# Nanobody variants against an SH2 domain-containing protein from Portuninae

The target was an SH2 domain-containing protein from Portuninae, or possibly one domain of it.

Target sequence: MSGEDGMFLIRPSTKSGDPLTLVLNLEKHLYNINIRQRPDSLFALGKEKAQEKAFSSLDELVITYTTEPIKLENGKMAFLKHSPSKTRLQ

Starting nanobody (the binder, numbered sequentially along its chain): QVQLVESGGGLVQAGGSLRLSCAASGSTSSIRVMGWYRQAPGKQRELVAAITRGGSTAYADSVKGRFTISRGNAKNTVYLQMNSLSVEDTAVYYCAAIVMTIEGGYYLRRYRSYWGQGTQVTVSS

Structure prediction before any mutation:
Amino acid sequence: MSGEDGMFLIRPSTKSGDPLTLVLNLEKHLYNINIRQRPDSLFALGKEKAQEKAFSSLDELVITYTTEPIKLENGKMAFLKHSPSKTRLQ
Amino acid sequence: QVQLVESGGGLVQAGGSLRLSCAASGSTSSIRVMGWYRQAPGKQRELVAAITRGGSTAYADSVKGRFTISRGNAKNTVYLQMNSLSVEDTAVYYCAAIVMTIEGGYYLRRYRSYWGQGTQVTVSS
């Protein structure tokens, strides 16, 4: 998993009622951030907050945080980056 | 595997408009996101606009209000309508297709990218 800043994956959560966890690499540190599914079925990242961003799909969540930063607990900012395909055709 | 073919680039005067097209072929049922990136000489490739299968969009701040991404009827084609172009929009524009894969069995979700060859957009003053 470790590698370039912004590299990420999404896995099932292991211990909460939340369905998924975003695992994000930044500066050789892995951050585990809950992806909650709210009662209205929208997804939200991290701990519940007033006026939080909410998403209709994981895809929407992912593209949003490619263009907007995720604010980490230590004040650092991270953007998601997609992994390149293993096969590259020209 | 996914192949992408861009079209619609060219030379345009500042203030003008262009419409880029990208057609995807191959294993297209697994595509979750299509979008446009651009790269100017000496700069890193940056996201311009993206659209999900469900129609949600995202835009770079520098193009909001001027560029519009949309999908064609078959959903394997995306368009980028670029209005009010300026010299700062000069770049090679790349179509991207983002596939979500489940790896390690069905437990890990990864978003992986396929890229077109790029189409040049040049905006003259």
């Amino acid at each position: 998993m470790s590698g370039e800043d912004g590299m990420f994956l999404i896995r099932p959560s292991t211990k909460s009622g939340d369905p998924l966890t975003l695992v994000l690499n930044l500066e050789k540190h892995l951050y585990n951030i809950n992806i909650r599914q709210r009662p209205d079925s929208l997804f939200a990242l991290g701990k519940e907050k007033a006026q939080e961003k909410a998403f209709s799909s994981l895809d929407e969540l992912v593209i949003t945080y490619t263009t907007e930063p995720i604010k980490l607990e230590n004040g650092k900012m991270a953007f998601l980056k997609h992994s390149p395909s293993k096969t590259r055709l020209q | 595997q996914v192949q992408l073919v861009e079209s619609g680039g060219g030379l345009v005067q500042a203030g003008g408009s262009l419409r880029l097209s990208c057609a995807a072929s191959g294993s297209t049922s697994s595509i979750r996101v299509m979008g446009w990136y651009r790269q100017a000489p000496g700069k890193q490739r940056e996201l311009v606009a993206a659209i999900t299968r469900g129609g949600s969009t995202a835009y770079a701040d520098s193009v909001k209000g001027r560029f519009t991404i949309s999908r064609g009827n078959a959903k394997n084609t995306v368009y980028l309508q670029m209005n009010s172009l300026s010299v700062e929009d000069t770049a090679v524009y790349y179509c991207a297709a983002i596939v979500m894969t489940i790896e390690g069995g069905y437990y890990l979700r990864r978003y992986r990218s396929y890229w077109g060859q790029g189409t040049q957009v040049t905006v003259s003053s």

All structures and outcomes described here were predicted by a structural model and, though plausible, have not been verified by measurement.

## Round 1: R110W

The CDR3 mutation R110W sent computed binding sharply down. In the starting design, binder R110 lay against target L9. With tryptophan, the binder could not be placed reliably on the target, so there were no new contacts to compare. A rigid indole may not fit where the flexible arginine chain did. The starting design remained the template.

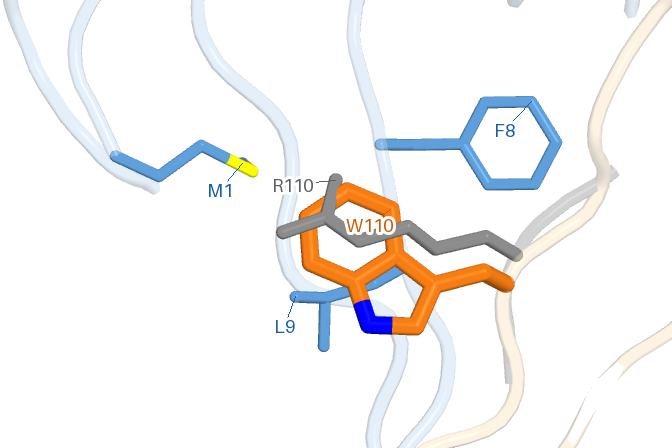
Binder mutation R110W is shown with target M1, F8 and L9, with the old side chain in gray, the new one in orange and target residues in blue. In every panel, a dashed line is a polar contact in that particular model; the text goes by what most predictions agree on, which may be fewer bonds.

## Round 2: Y111V

With Y111V in CDR3, computed binding fell steeply, and the mutation was dropped. Binder Y111 had rested against target F8 and V62, hydrogen-bonded to target D59 and paired its backbone with that of target S83. The valine variant gave no trustworthy model of the complex. Its short, branched side chain probably could not fill the hydrophobic space occupied by the ring.

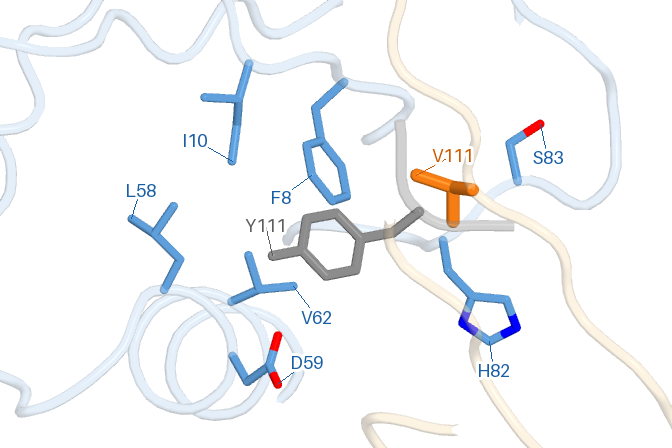
Binder mutation Y111V is shown among target F8, I10, L58, D59, V62, H82 and S83.

## Round 3: R109I

Computed binding was essentially unchanged by R109I in CDR3, so the template kept R109. Isoleucine, like arginine, packed against target I10 and shared a backbone hydrogen bond with it. Elsewhere, binder Y111 gained packing against target D59, and binder R112 was no longer close to the similarly charged target K86. The charge at binder position 109 appeared dispensable, as suits a contact made through the main chain and nonpolar atoms.

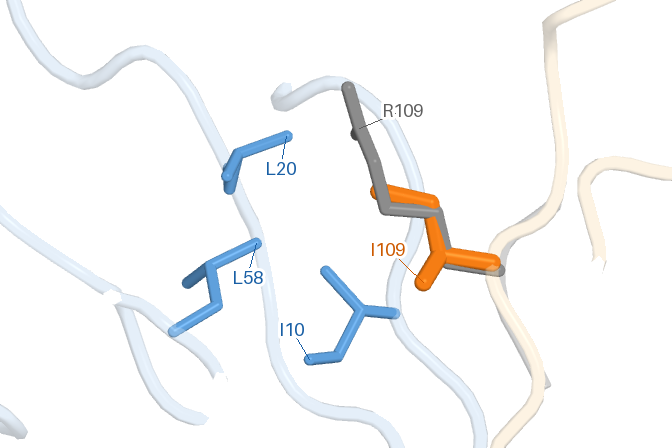
Binder mutation R109I is shown beside target I10, L20 and L58.

## Round 4: A50P

A50P, in CDR2, lowered computed binding and was not retained. Both alanine and proline contacted I63 on a target helix, but binder A58 lost its contact with that residue. Binder T52 and S56 gained contacts with target E60, binder L108 reached target R11, and binder R112 moved away from target K86. Proline restricts the backbone and lacks an amide hydrogen, so it may have distorted CDR2 at a cost that these gains did not repay.

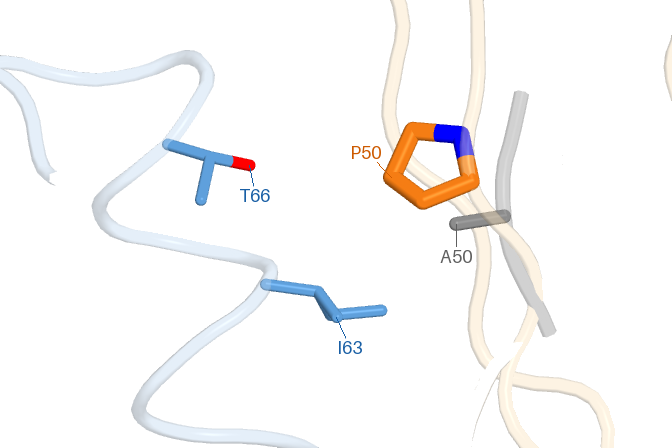
Binder mutation A50P is shown with target I63 and T66.

## Round 5: Y107G, L108I and R112Y

When Y107G, L108I and R112Y were combined in CDR3, computed binding went up. Binder Y107 had lain against target P12, whereas glycine only grazed target I10, R11 and P12. Binder I108 preserved the leucine's contact with target L9. At binder position 112, an arginine close to the positively charged target K86 gave way to a tyrosine packed against target S83, S85 and K86.

Relief of charge repulsion, added packing or a more flexible loop could each have contributed, but this round did not separate them. All three mutations entered the template.

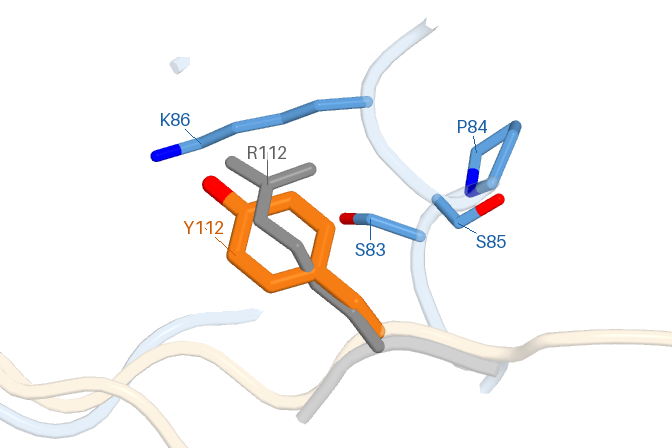
Binder mutation R112Y is shown with target S83, P84, S85 and K86.

## Round 6: R109Y

Introducing R109Y into CDR3 brought computed binding down. Tyrosine kept the backbone hydrogen bond to target I10 and the packing against target I10 and L58 that arginine made in this template, so the contacts did not explain the decline. Since isoleucine had been tolerated earlier, the bulky ring was a likelier cause than the lost charge. The template was unchanged.

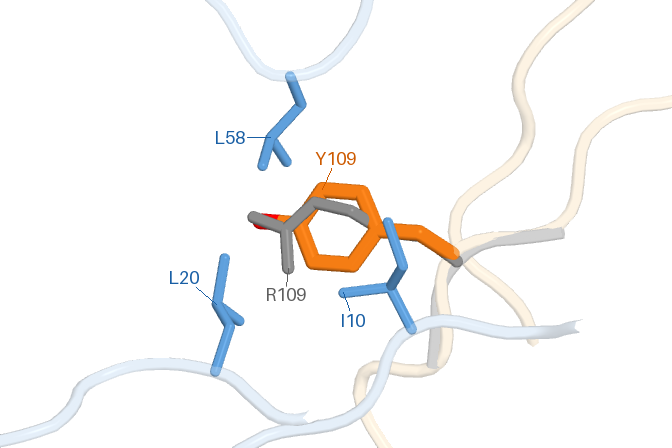
Binder mutation R109Y is shown next to target I10, L20 and L58.

## Round 7: Y106S

The CDR3 mutation Y106S raised computed binding and was carried forward. Tyrosine and serine both made only glancing contact with target P12, and binder R109 lost its packing against target L58. Neither observation accounted for the gain. A small polar residue may simply have suited this peripheral part of the loop better than a large ring with little to rest on.

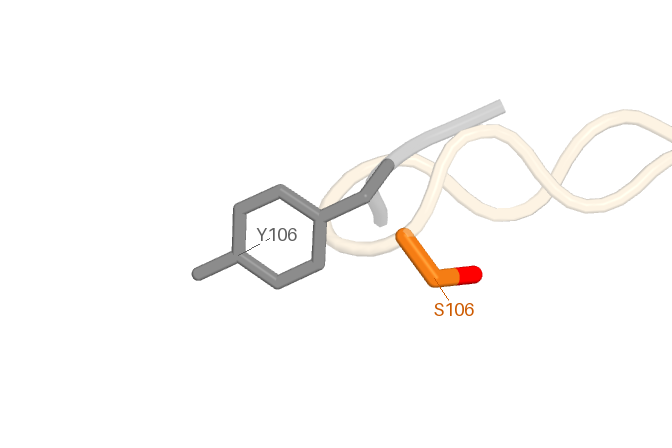
Binder mutation Y106S is shown with no target residue near enough to be drawn.

## Round 8: Y112R

The reversion Y112R in CDR3 left computed binding about level, and the template retained Y112. The tyrosine had packed along target S83, S85 and K86, while arginine only brushed target S83 and S85. That packing therefore seemed to add little in this background, which cautioned against crediting the gain in round 5 to R112Y alone.

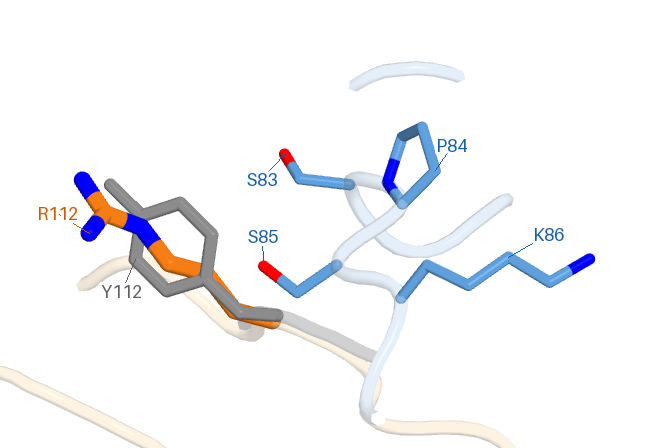
Binder mutation Y112R is shown alongside target S83, P84, S85 and K86.

## Round 9: R109Y

R109Y was tested on the template that now carried S106, and computed binding went down. Tyrosine preserved both the backbone hydrogen bond and the packing with target I10, and it added a contact with target L58. The extra hydrophobic contact thus brought no net benefit, possibly because the ring was awkward to accommodate beside the paired backbones. Binder R109 stayed.

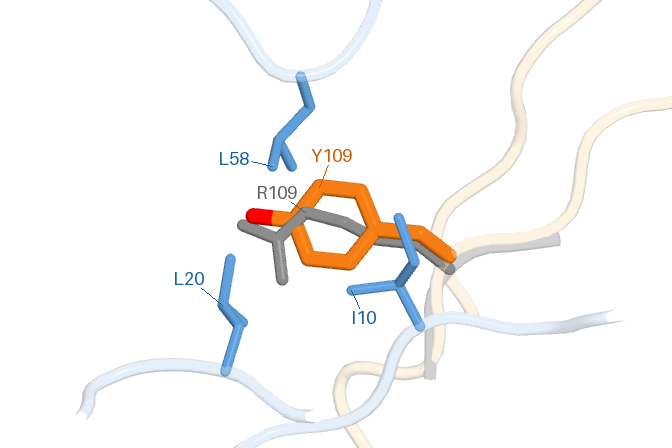
Binder mutation R109Y is shown with target I10, L20 and L58.

## Round 10: A58Y, I108L and Y112A

Together, A58Y in CDR2 and I108L and Y112A in CDR3 reduced computed binding, and none was kept. Binder A58 had touched target I63, but tyrosine found no stable partner. Binder L108 held on to target L9 and added target R11. Binder A112 made only a faint contact with target S83, where tyrosine had covered target S83, S85 and K86.

Elsewhere, binder T52 lost target D59 and I63, and binder R110 lost target L9, while binder L47 gained packing against target I63 and binder S56 a hydrogen bond to target E60. Poorer seating of CDR2 on the helix was one possible cause, but no single mutation could be blamed.

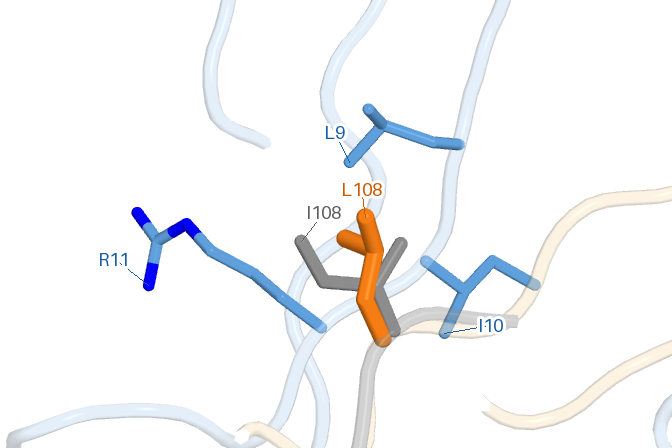
Binder mutation I108L is shown beside target L9, I10 and R11.

## Round 11: I98Q

After I98Q in CDR3, computed binding declined, so the template kept isoleucine. Glutamine still lay against target H82 and also hydrogen-bonded to it. However, binder Y112 lost its packing against target S85, and binder S113 lost a hydrogen bond to the backbone of target S83. The new polar bond apparently did not make up for replacing a hydrophobic side chain and loosening the contacts along this target loop.

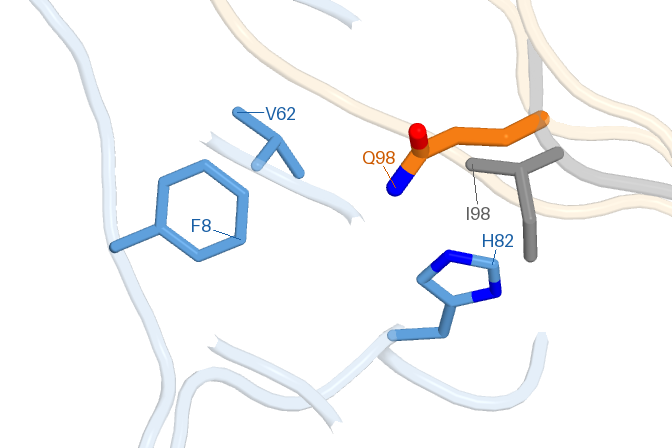
Binder mutation I98Q is shown with target F8, V62 and H82.

## Round 12: A58M

With A58M in CDR2, computed binding went up, and the variant became the template. Alanine had contacted only target I63, whereas methionine extended across target I63 and T64. The gain came even though binder V33 and A50 lost contact with target I63, and binder L47 with target T66. A long, flexible, nonpolar side chain probably followed the helix surface more closely than a methyl group could.

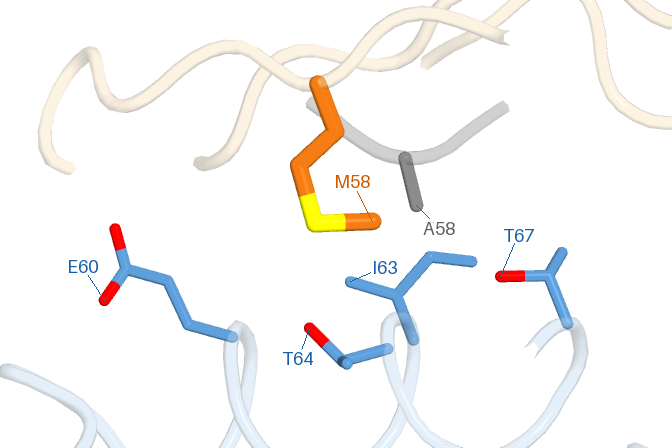
Binder mutation A58M is shown against target E60, I63, T64 and T67.

## Round 13: S113T

S113T, in CDR3, made no appreciable difference to computed binding and was not adopted. Serine had formed a hydrogen-bond network with target S83 and S85. Threonine kept the backbone pairing with target S83 but exchanged the rest for packing and a hydrogen bond with target H82.

Binder Y37 and W115 also engaged target H82, in place of binder I98 and Y111, and binder Y111 lost its backbone bond to target S83. The gains and losses of this rearrangement seemed to cancel.

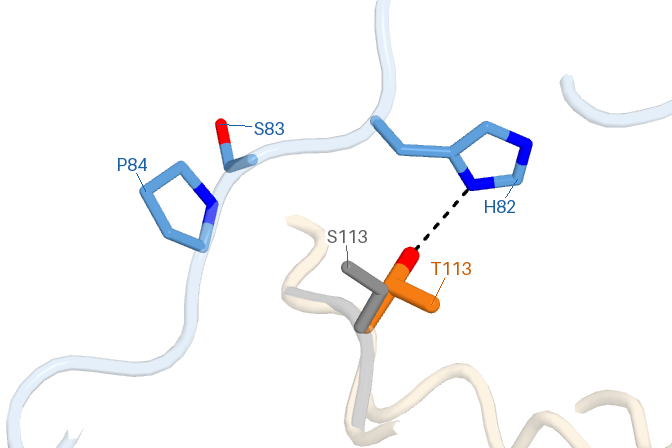
Binder mutation S113T is shown with target H82, S83 and P84.

## Round 14: Y111F

When Y111F was made in CDR3, computed binding held steady, and Y111 remained in the template. Phenylalanine kept the packing against target F8 and V62 and the backbone bond to target S83. It gave up the hydrogen bond to target D59 and the contact with target H82, but reached target I10, while binder V33 gained contact with target D59. Set beside Y111V, this suggested that the ring mattered much more than its hydroxyl.

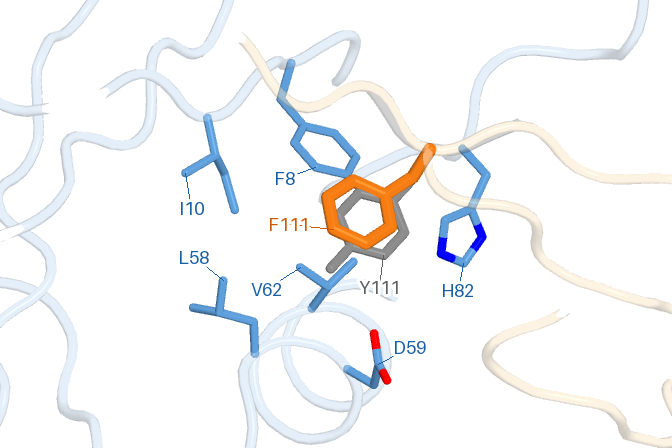
Binder mutation Y111F is shown among target F8, I10, L58, D59, V62 and H82.

## Round 15: M58V, S106D and R109Y

Combining M58V in CDR2 with S106D and R109Y in CDR3 took computed binding down, and the template stood. Valine only skimmed target I63, T64 and T67, where methionine had packed against the first two. Binder D106, like serine, hardly met target P12. Binder Y109 kept the contacts with target I10 and added target L58.

Binder V33 and A50 regained target I63 and binder T52 gained target D59, but binder Y111 lost target H82 and binder S113 lost a hydrogen bond to target S85. R109Y had been unfavorable alone and the shorter valine may have added to the loss, though their shares and that of S106D were unresolved.

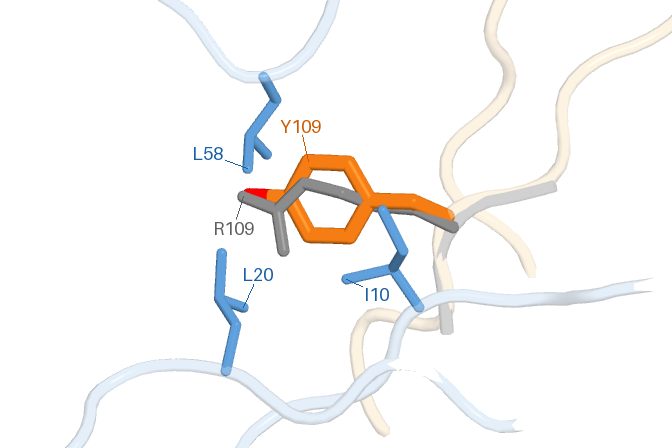
Binder mutation R109Y is shown near target I10, L20 and L58.

## Round 16: R109Y

On its own in the template carrying M58, R109Y lowered computed binding and was set aside. Tyrosine retained arginine's backbone bond and packing with target I10 and extended to target L20 and L58, while neighboring binder R110 lost contact with target L9. The ring may have shifted this stretch of CDR3, although that lost contact had not accompanied the declines in rounds 6 and 9.

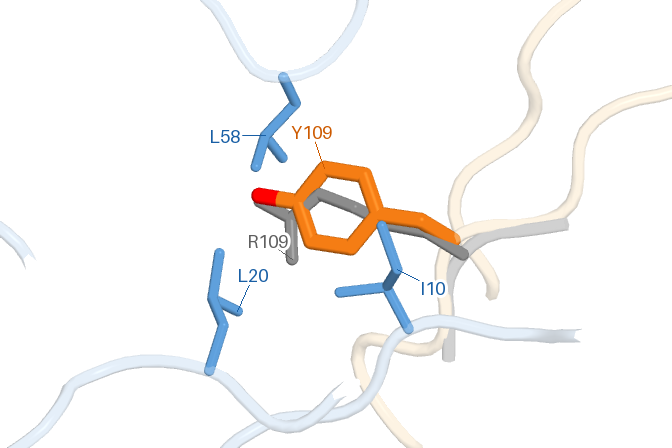
Binder mutation R109Y is shown together with target I10, L20 and L58.

## The highest-ranked design

The template from round 12 ranked highest, with computed binding far above that of the starting design and a confidently predicted interface. It carried A58M, Y106S, Y107G, L108I and R112Y.

Final sequence: QVQLVESGGGLVQAGGSLRLSCAASGSTSSIRVMGWYRQAPGKQRELVAAITRGGSTMYADSVKGRFTISRGNAKNTVYLQMNSLSVEDTAVYYCAAIVMTIEGGSGIRRYYSYWGQGTQVTVSS

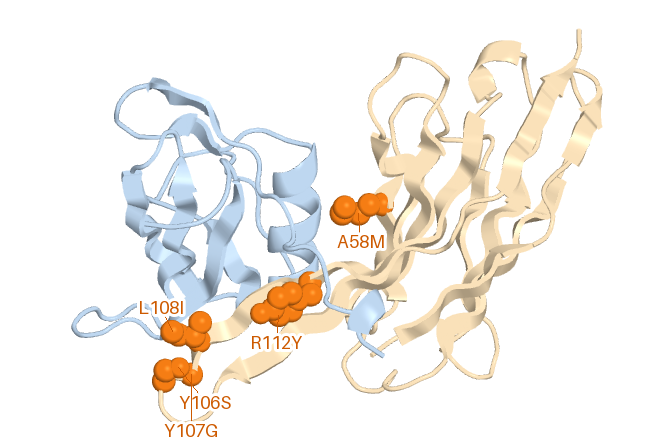
The whole final complex is shown with the target in pale blue, the binder in pale orange and the side chains that differ from the start as orange spheres.

## What the predictions favored

CDR3 carried most of the modelled interface. Its backbone paired with target I10 through binder R109, and with the target loop at S83 and S85 through binder Y111 and S113. The predictions favored an aromatic ring, tyrosine or phenylalanine, at binder position 111 against target F8 and V62. They also favored arginine over tryptophan at binder position 110, which joined the aliphatic residue at 108 on target L9, and hydrophobic isoleucine over glutamine at binder position 98 beside target H82. Binder position 109 accepted arginine or isoleucine, 112 tyrosine or arginine, and 113 serine or threonine.

On the target helix, the predictions favored a flexible, nonpolar methionine at binder position 58, spanning target I63 and T64. Binder L47 packed against target I63 and T67, and binder R32 formed a salt bridge with target D59, although neither was varied. At the edge of the interface, small polar serine was preferred to tyrosine at binder position 106, while binder G107 was supported only as part of a combination.

The predictions argued most strongly against valine at binder position 111 and tryptophan at 110, and also against tyrosine at 109, proline at 50 and glutamine at 98. Added contacts alone were a poor guide, since several variants gained them while computed binding went down.